# Reading a Nanobody Interface on a C-Type Lectin

The target is C-type lectin domain family 4 member E-like, from Clupeocephala, possibly a single domain of it. The binder is a 114-residue nanobody, numbered sequentially along its chain.

Target sequence: MDEWMESGTSLYYLSATEKTWSESRQDCREKGADLVIINTKEEQEFLTSLKANVWIGLTDSVTEGNWNWVDGKPLTTEYWMAGEPNNVKEEDCVEILGPPKNDEKNWNDRSCDYKRKYVCEK

Starting design: QVQLVETGGGLVQPGGSLRLSCTASGFTSSSYLMTWYRQAPGKQRELVAVIFVPLGLTNYTDSVRGRFTISRDNTKNMVYLQMNSLKPEDTAVYYCNVNLDDSWGQGTQVTVSS

In silico complex, binder last:
Amino acid sequence: MDEWMESGTSLYYLSATEKTWSESRQDCREKGADLVIINTKEEQEFLTSLKANVWIGLTDSVTEGNWNWVDGKPLTTEYWMAGEPNNVKEEDCVEILGPPKNDEKNWNDRSCDYKRKYVCEK
Amino acid sequence: QVQLVETGGGLVQPGGSLRLSCTASGFTSSSYLMTWYRQAPGKQRELVAVIFVPLGLTNYTDSVRGRFTISRDNTKNMVYLQMNSLKPEDTAVYYCNVNLDDSWGQGTQVTVSS
Repeated sequence: MDEWMESGTSLYYLSATEKTWSESRQDCREKGADLVIINTKEEQEFLTSLKANVWIGLTDSVTEGNWNWVDGKPLTTEYWMAGEPNNVKEEDCVEILGPPKNDEKNWNDRSCDYKRKYVCEK
Repeated sequence: QVQLVETGGGLVQPGGSLRLSCTASGFTSSSYLMTWYRQAPGKQRELVAVIFVPLGLTNYTDSVRGRFTISRDNTKNMVYLQMNSLKPEDTAVYYCNVNLDDSWGQGTQVTVSS
């Protein structure tokens, strides 16, 4: 199966391999895309339906606690798990956690050095 | 619990067309991933096409791209697989699945033979 999902002008890629956040972003950029930005509830629900732990394009690595999307815009609508983001230093990157339940509030901050699948959007 | 009913299979000649239907019930979400798989005799079940409702995001395995179209009827809780330009290698039992769940229907047989 081709890894790109498409609807008109929207394209999403779920990786077959796991990479660190920075490596994931680089791979997306090499494909002419970037790590996914969640703009709508439907996009959040789509990513949850993939049933995989995936990096998304959200980080606070510039200023701890100031979450920004990869396009530089600040975070507005949030889908954090209960208790997230936590106060653990060096967890500057955001993943969507997959199973066991399809909870719509499933964002977790994690060390950017962990390897995860990732979703690109162009 | 999720229940899946596949219909629309049959015997067709190479180059022919069929439209498969999937009715899924037992879930309440208005957003969901629907997939079509197929299993030929002696082969493992393989993914054929996927759609995410309501965004309409789709993907296809390479062997069917350009020939098969997955779609949803917005007025009914049905997802379709339109199969055009059928080939003997498309012969299989076709199954649908929702949200990558472990529940399966009986499937619908598609046979492409001259």

All structures and outcomes here come from computer predictions of the interface, and none is measured.

The starting design meets the target largely through CDR2. Binder Phe52, Pro54 and Leu55 lie against a helix carrying target Glu42, Glu45, Phe46 and Ser49, while binder residues 57 to 59 follow the target's N-terminal stretch. CDR1 reaches target Glu45, CDR3 reaches target Lys51, and framework Arg65 forms a salt bridge with target Asp2.

Mutations are always in the binder. Each design is compared with its parent, the best design so far.

## Phe52→Leu/Thr58→Val

Problem: How does CDR2 respond to Phe52→Leu/Thr58→Val?

Solution: The design is a far poorer predicted binder, with no reliable pose. In the parent, Phe52 rests against target Glu45, Phe46 and Ser49, and Thr58 hydrogen-bonds to the backbone of target Glu6. Leucine lacks the flat ring and valine the hydroxyl, so either could be responsible.

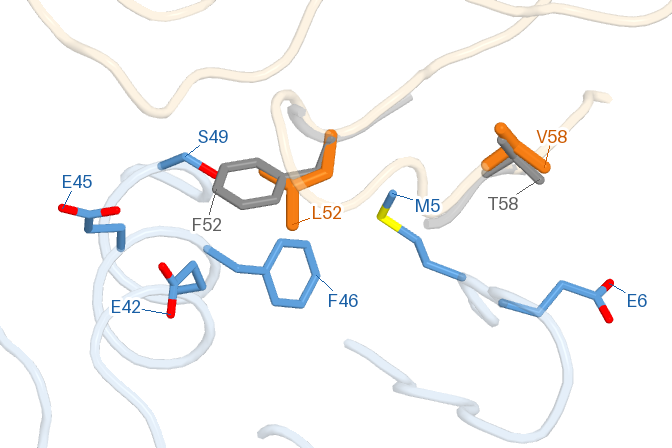
Phe52→Leu/Thr58→Val overlaid on the parent's pose near target Glu6, Glu45 and Phe46, with old side chains gray, new ones orange and target residues blue. Throughout, dashed lines are the polar contacts of just the one model drawn; a bond that most other predictions lack is treated as absent in the text.

## Leu57→Ile/Thr58→Asn/Asn59→Gln/Asn99→Glu

Problem: What follows from Leu57→Ile/Thr58→Asn/Asn59→Gln/Asn99→Glu, in CDR2 and CDR3?

Solution: These mutations are expected to hurt badly, and the model cannot place the binder with confidence. The parent's Leu57 nestles among target Met5, Glu6, Ser7, Tyr12 and Phe46, while Thr58 and Asn59 bond to the neighboring target backbone. Reshaping all three may disturb that fit, though Glu99, near target Lys51, could also contribute.

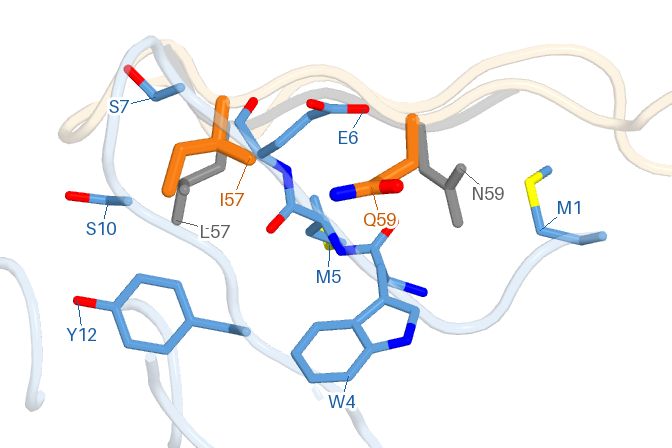
Leu57→Ile/Asn59→Gln overlaid on the parent's pose near target Trp4, Met5 and Tyr12.

## Leu55→Ile/Leu57→Phe

Problem: How does Leu55→Ile/Leu57→Phe, which keeps both CDR2 positions hydrophobic, compare?

Solution: It is a much poorer predicted binder and has no dependable pose. The parent's Leu55 touches target Glu42, and its Leu57 sits by target Tyr12 and Phe46. Isoleucine branches closer to the backbone and phenylalanine is bulkier, suggesting that shape matters at one or both sites.

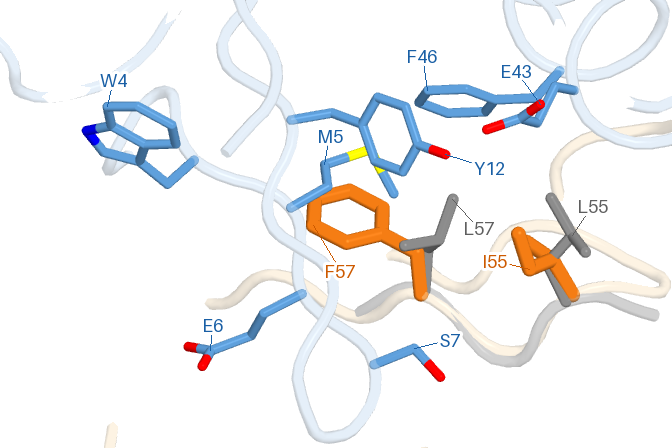
Leu55→Ile/Leu57→Phe overlaid on the parent's pose near target Tyr12, Glu43 and Phe46.

## Gly56→Asn/Asn59→Ala

Problem: What does Gly56→Asn/Asn59→Ala do in CDR2?

Solution: The pair is expected to help, and this design becomes the parent. Asn56 only grazes target Glu6 and Ser7, as glycine did. Ala59 keeps contact with target Met5 but gives up Met1, Asp2 and the hydrogen bonds to the Asp2 and Trp4 backbone. These contacts do not explain the gain, and neither mutation can be credited alone.

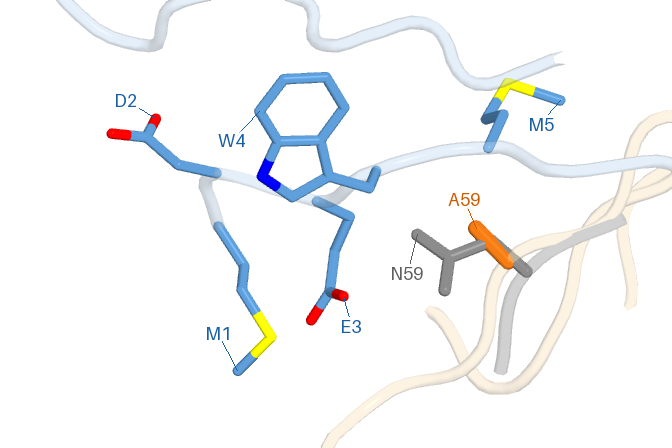
Asn59→Ala beside target Met1, Asp2, Trp4 and Met5.

## Leu55→Ser

Problem: What happens when Leu55→Ser puts a small polar residue in CDR2?

Solution: Predicted binding is far poorer, and no trustworthy pose emerges. Leu55 lies against target Glu42 and hydrogen-bonds through its backbone to target Ser7. Serine could make the same bond, so the loss probably reflects the fit of the leucine side chain.

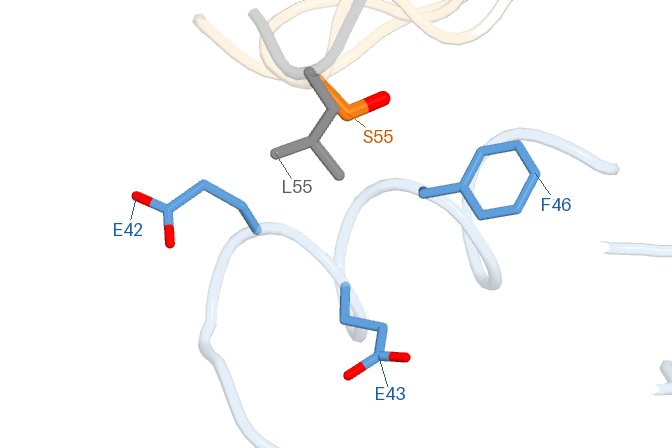
Leu55→Ser overlaid on the parent's pose near target Glu42, Glu43 and Phe46.

## Phe52→Leu

Problem: What is the effect of Phe52→Leu by itself?

Solution: This single mutation is expected to hurt severely, leaving the pose uncertain. The parent's ring spans target Glu45, Phe46 and Ser49, a stretch of helix that leucine probably cannot cover as well. This could also account for the earlier result with Phe52→Leu/Thr58→Val.

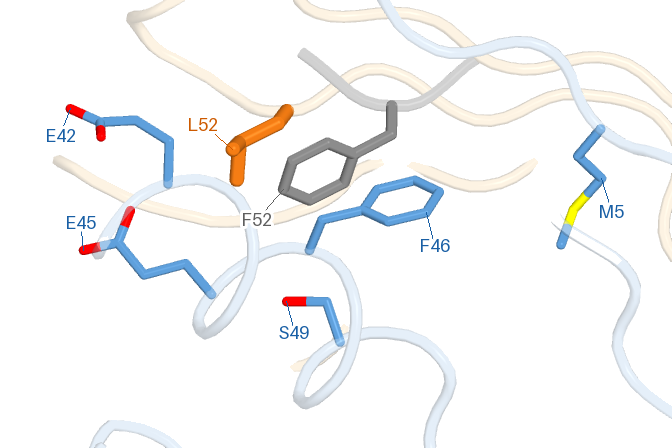
Phe52→Leu beside target Glu45, Phe46 and Ser49.

## Leu55→Phe

Problem: How does Leu55→Phe, a larger hydrophobic residue in CDR2, fare?

Solution: It makes a far poorer predicted binder, without a settled pose. The ring may not fit where leucine meets target Glu42. Since both a smaller and a larger residue lose heavily here, the site appears to favor leucine's particular size and shape.

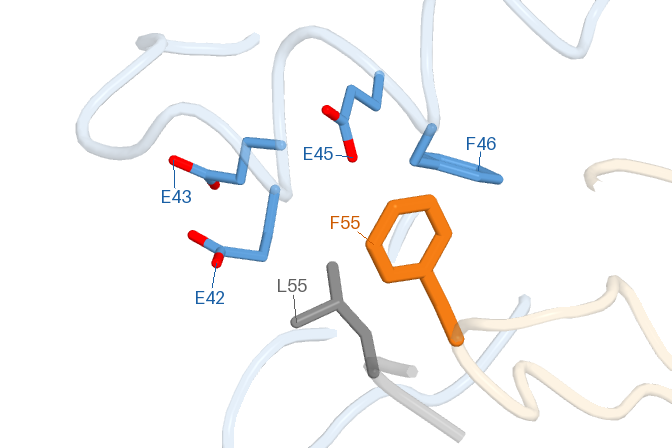
Leu55→Phe beside target Glu42, Glu43 and Phe46.

## Thr58→Leu/Leu100→Gly

Problem: What comes of Thr58→Leu/Leu100→Gly, in CDR2 and CDR3?

Solution: The result is a poorer predicted binder, so the parent stays. Leu58 keeps the backbone-to-backbone bond with target Glu6 but loses threonine's additional hydrogen bond. Gly100 gives up leucine's contact with target Lys51. Binder Leu55 gains contact with target Glu43, which apparently does not compensate.

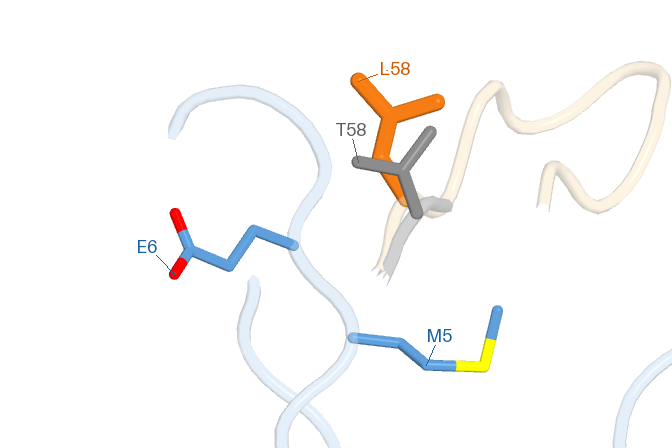
Thr58→Leu beside target Met5 and Glu6.

## Ser31→Arg/Leu33→Arg/Val50→Asp/Leu55→Asp

Problem: What is predicted when Ser31→Arg/Leu33→Arg/Val50→Asp/Leu55→Asp adds charges to CDR1 and CDR2?

Solution: The set is expected to hurt greatly and yields no credible pose. Ser31 gives up its hydroxyl, which bonds to target Glu45, and three hydrophobic residues become charged. In the parent's pose, Asp50 would face nonpolar target Met5 and Asp55 the like-charged target Glu42, both plausible penalties.

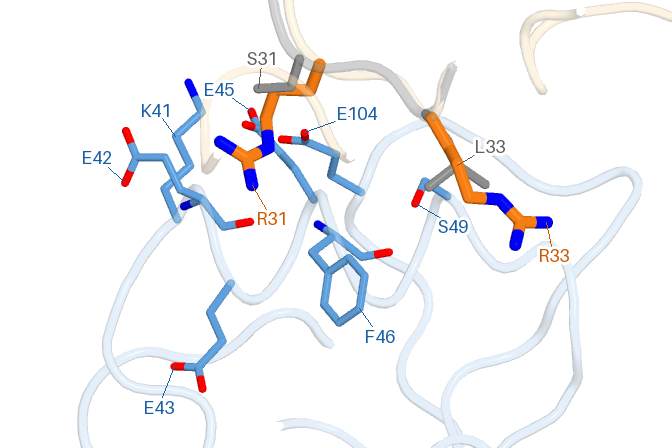
Ser31→Arg/Leu33→Arg overlaid on the parent's pose near target Glu42, Glu45 and Phe46.

## Ser31→Arg/Leu33→Thr

Problem: How does Ser31→Arg/Leu33→Thr, confined to CDR1, perform?

Solution: Its predicted binding is much poorer, with no convincing placement. Arginine could in principle pair with target Glu45, but it may be too long for serine's spot. Leu33 only brushes target Met5 and Ser49 in the parent, though it might help support the loops. The two effects cannot be separated.

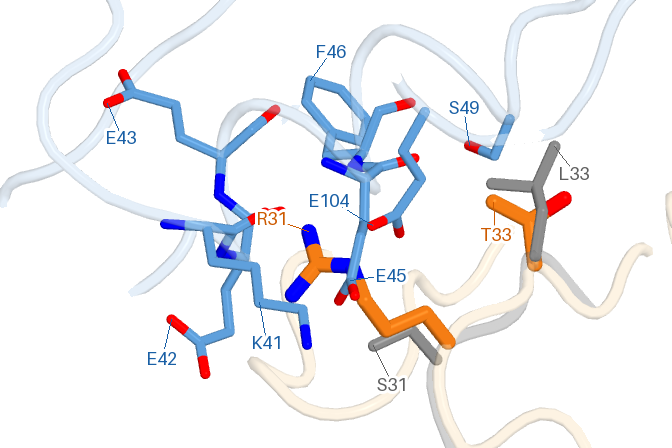
Ser31→Arg/Leu33→Thr overlaid on the parent's pose near target Glu45, Phe46 and Ser49.

## Pro54→Gln/Leu55→Ala/Leu57→Ile/Leu100→Ile

Problem: What does Pro54→Gln/Leu55→Ala/Leu57→Ile/Leu100→Ile do across CDR2 and CDR3?

Solution: Together these are expected to hurt heavily, and the pose is unresolved. The design removes a rigid proline and shortens Leu55 beside target Glu42, while altering the leucines that meet target Tyr12 and Lys51. Given the single mutations at position 55, alanine there is a likely contributor.

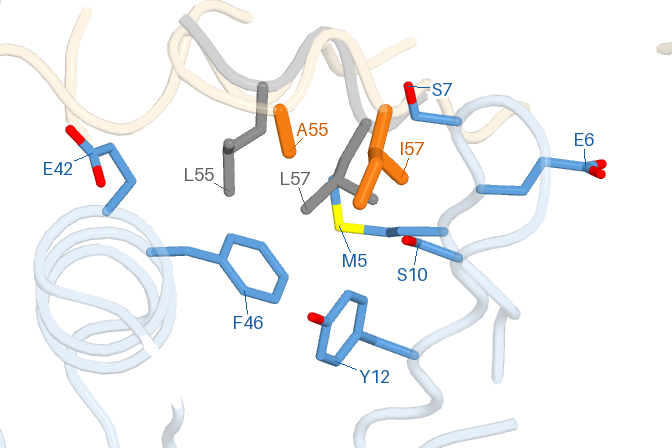
Leu55→Ala/Leu57→Ile overlaid on the parent's pose near target Tyr12, Glu42 and Phe46.

## Ser31→Glu/Asn99→Trp

Problem: What is the outcome of Ser31→Glu/Asn99→Trp, in CDR1 and CDR3?

Solution: This is a far poorer predicted binder that finds no reliable position. Glu31 would put a negative charge where serine bonds to target Glu45, inviting repulsion. Trp99 adds considerable bulk where the parent's backbone bonds to target Lys51, but its own effect is unknown.

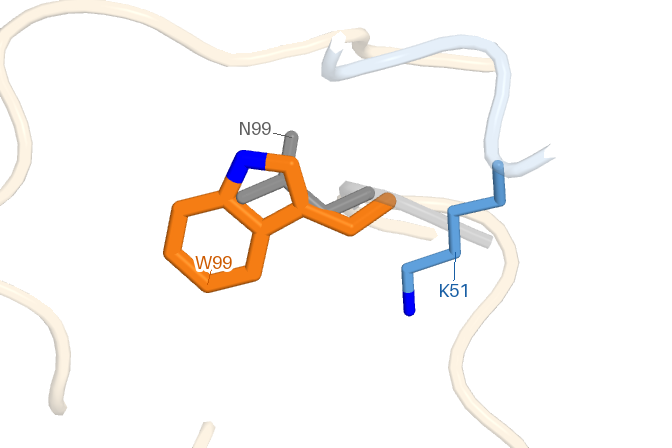
Asn99→Trp overlaid on the parent's pose near target Lys51.

## Thr58→Leu/Asn99→Phe

Problem: What results from Thr58→Leu/Asn99→Phe, in CDR2 and CDR3?

Solution: The design is a better predicted binder, and both mutations carry forward. Phe99 retains the backbone bond to target Lys51 and adds nonpolar contact with target Met1 and Leu50. Leu58 keeps only the backbone-to-backbone bond with target Glu6. Binder Leu55 gains target Tyr12, Glu43 and Phe46, while binder Ser31 loses target Glu45 and binder Phe52 loses target Ser49. The added hydrophobic contact plausibly outweighs these losses, though neither mutation is tested alone.

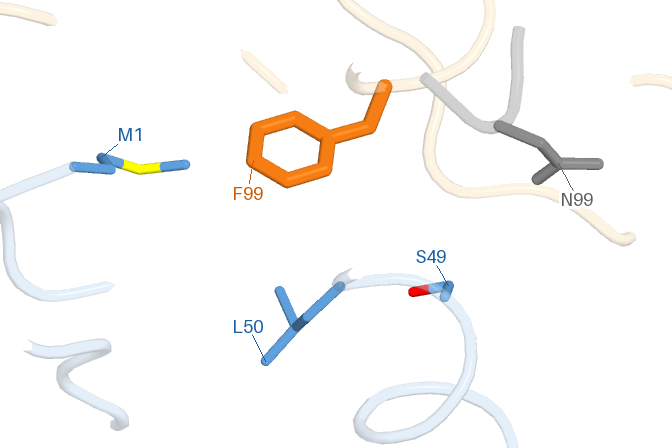
Asn99→Phe near target Met1, Ser49 and Leu50, with the earlier binder overlaid on the new pose.

## Phe52→Leu/Pro54→Val/Asn56→Val/Leu100→Gly

Problem: How does this parent respond to Phe52→Leu/Pro54→Val/Asn56→Val/Leu100→Gly?

Solution: The combination is expected to hurt sharply and leaves the pose in doubt. Asn56 and Leu100 barely reach the target in the parent, whereas Phe52 covers target Glu45 and Phe46, and Pro54 meets target Glu42. Losing the ring was enough in an earlier parent, making it the leading suspect.

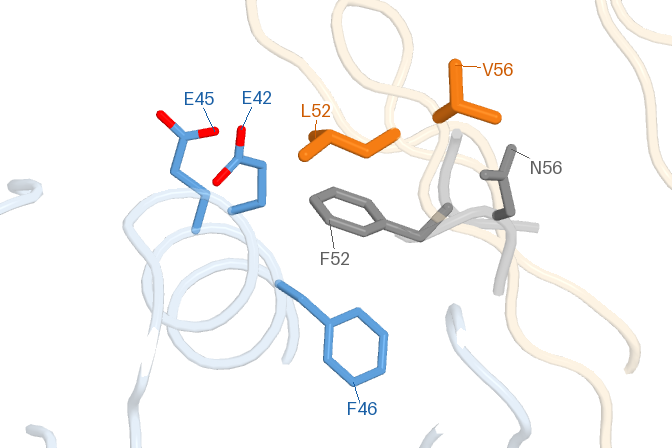
Phe52→Leu/Asn56→Val with target Glu42, Glu45 and Phe46.

## Asn56→Gly/Leu58→Ile/Ala59→Asn/Leu100→Gly

Problem: What happens with Asn56→Gly/Leu58→Ile/Ala59→Asn/Leu100→Gly, which restores two starting residues?

Solution: It is a poorer predicted binder. Asn59 bonds to the backbone of target Trp4 again, Ile58 keeps the bond to target Glu6, and both glycines make only faint contact. Binder Ser31 and Phe52 recover target Glu45 and Ser49, but binder Leu55 loses target Tyr12, Glu43 and Phe46. That packing may be worth more than the regained hydrogen bonds.

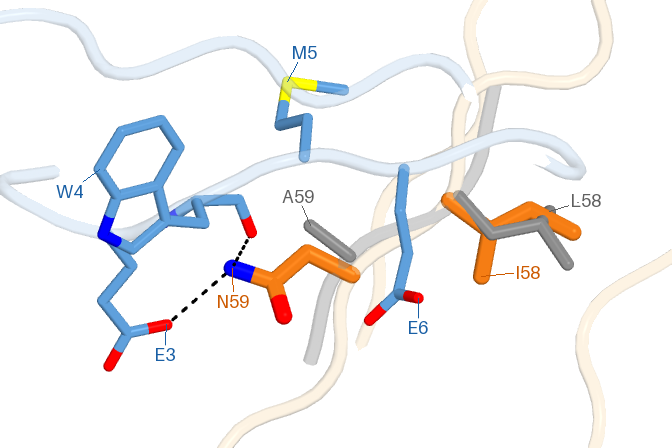
Leu58→Ile/Ala59→Asn beside target Trp4, Met5 and Glu6.

## Val50→Leu

Problem: What does Val50→Leu, at the start of CDR2, do?

Solution: This mutation is expected to help and is kept in the parent. Valine hardly reaches target Met5, while the longer leucine presses against both target Met1 and Met5. Filling space beside these nonpolar side chains is the likely benefit, even though binder Leu55 loses contact with target Tyr12.

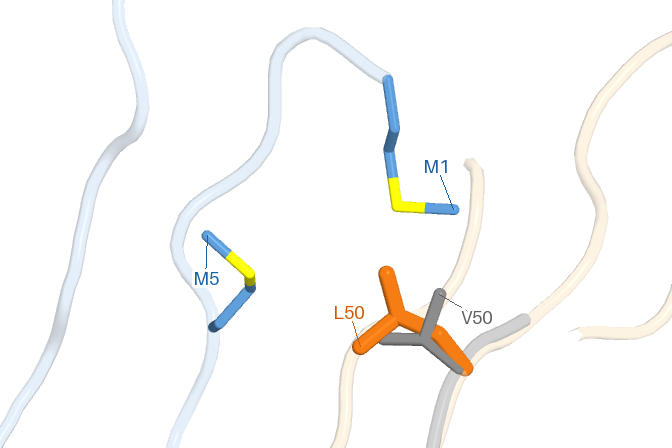
Val50→Leu beside target Met1 and Met5.

## Leu57→Asn/Leu58→Trp

Problem: How does Leu57→Asn/Leu58→Trp fare in CDR2?

Solution: The design is a much poorer predicted binder with no firm pose. Polar asparagine seems ill suited to leucine's largely hydrophobic niche among target Met5, Ser7, Tyr12 and Phe46. Bulky Trp58 might also disturb the backbone pairing with target Glu6.

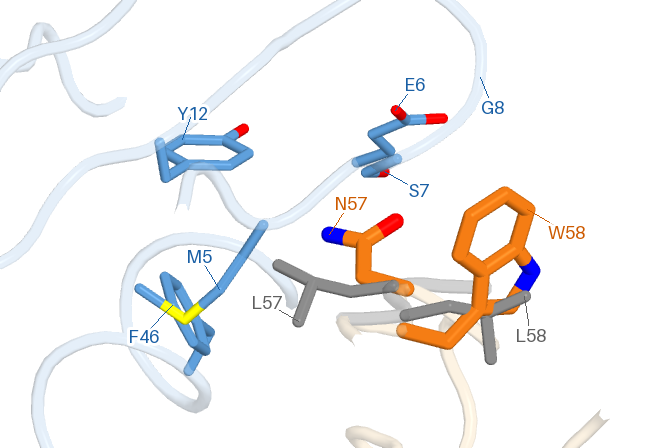
Leu57→Asn/Leu58→Trp overlaid on the parent's pose near target Met5, Glu6, Tyr12 and Phe46.

## Ser30→Asp/Met34→Leu/Val53→Ala/Leu100→Gly

Problem: What is the effect of Ser30→Asp/Met34→Leu/Val53→Ala/Leu100→Gly, spread over all three CDRs?

Solution: The set is expected to help, and all four mutations are kept. Positions 30, 34 and 53 have no lasting target contact before or after, and Gly100 only skims target Lys51, which leucine lay against. Binder Asp101 now forms a salt bridge with that lysine, while binder Ser31 and Phe52 regain target Glu45 and Ser49. The loops may settle differently, but Gly100 also appears in poorer designs and cannot take the credit alone.

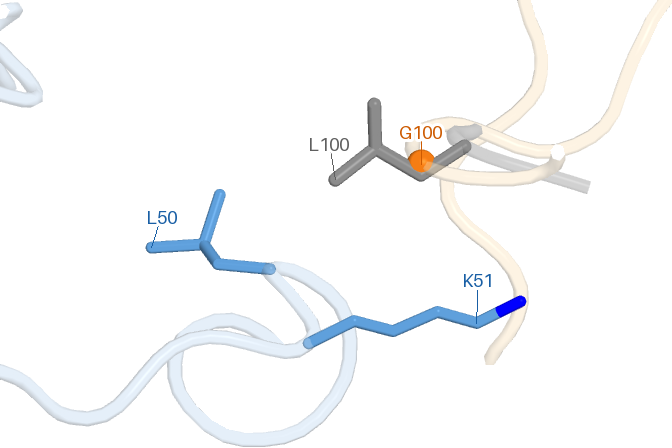
Leu100→Gly beside target Leu50 and Lys51.

## What this target wants

This last design is the best overall, a far better predicted binder than the start, with a confidently modelled interface.

Final design: QVQLVETGGGLVQPGGSLRLSCTASGFTSDSYLLTWYRQAPGKQRELVALIFAPLNLLAYTDSVRGRFTISRDNTKNMVYLQMNSLKPEDTAVYYCNVFGDDSWGQGTQVTVSS

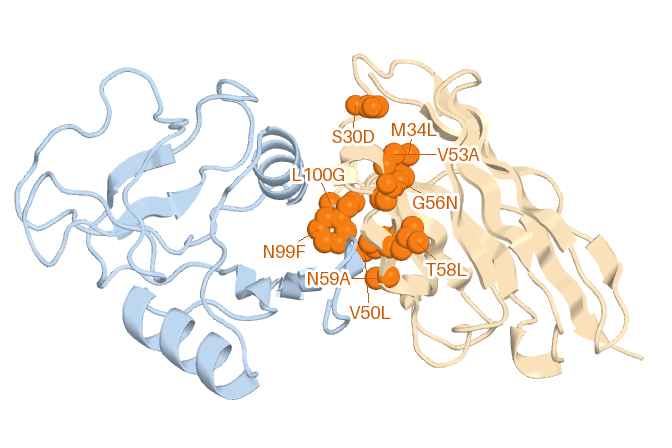
The final complex, with the target pale blue, the binder pale orange and side chains that differ from the start as orange spheres.

The predictions favor a closely fitted hydrophobic CDR2. The binder does best with aromatic Phe52 over target Glu45, Phe46 and Ser49, with Leu55 against target Glu42, Glu43 and Phe46, and with Leu50 reaching target Met1 and Met5. Single mutations support these three choices. Leu57, among target Met5, Tyr12 and Phe46, also looks important, although it is only ever changed in combination.

Around this core, the favored design pairs the backbone of position 58 with target Glu6 and sets small Ala59 against target Met5. Its Phe99 ends up against target Leu14 and Leu50. Polar contacts complete the interface: binder Ser31 with target Glu45, binder Asp101 with target Lys51, and binder Arg65 now with target Glu3.

The predictions argue against trading the ring at position 52 for leucine, or replacing Leu55 with a smaller or bulkier residue. Less directly, they disfavor changing Leu57, putting long charged residues at position 31, and adding charges to the hydrophobic core, however acidic the nearby target helix is.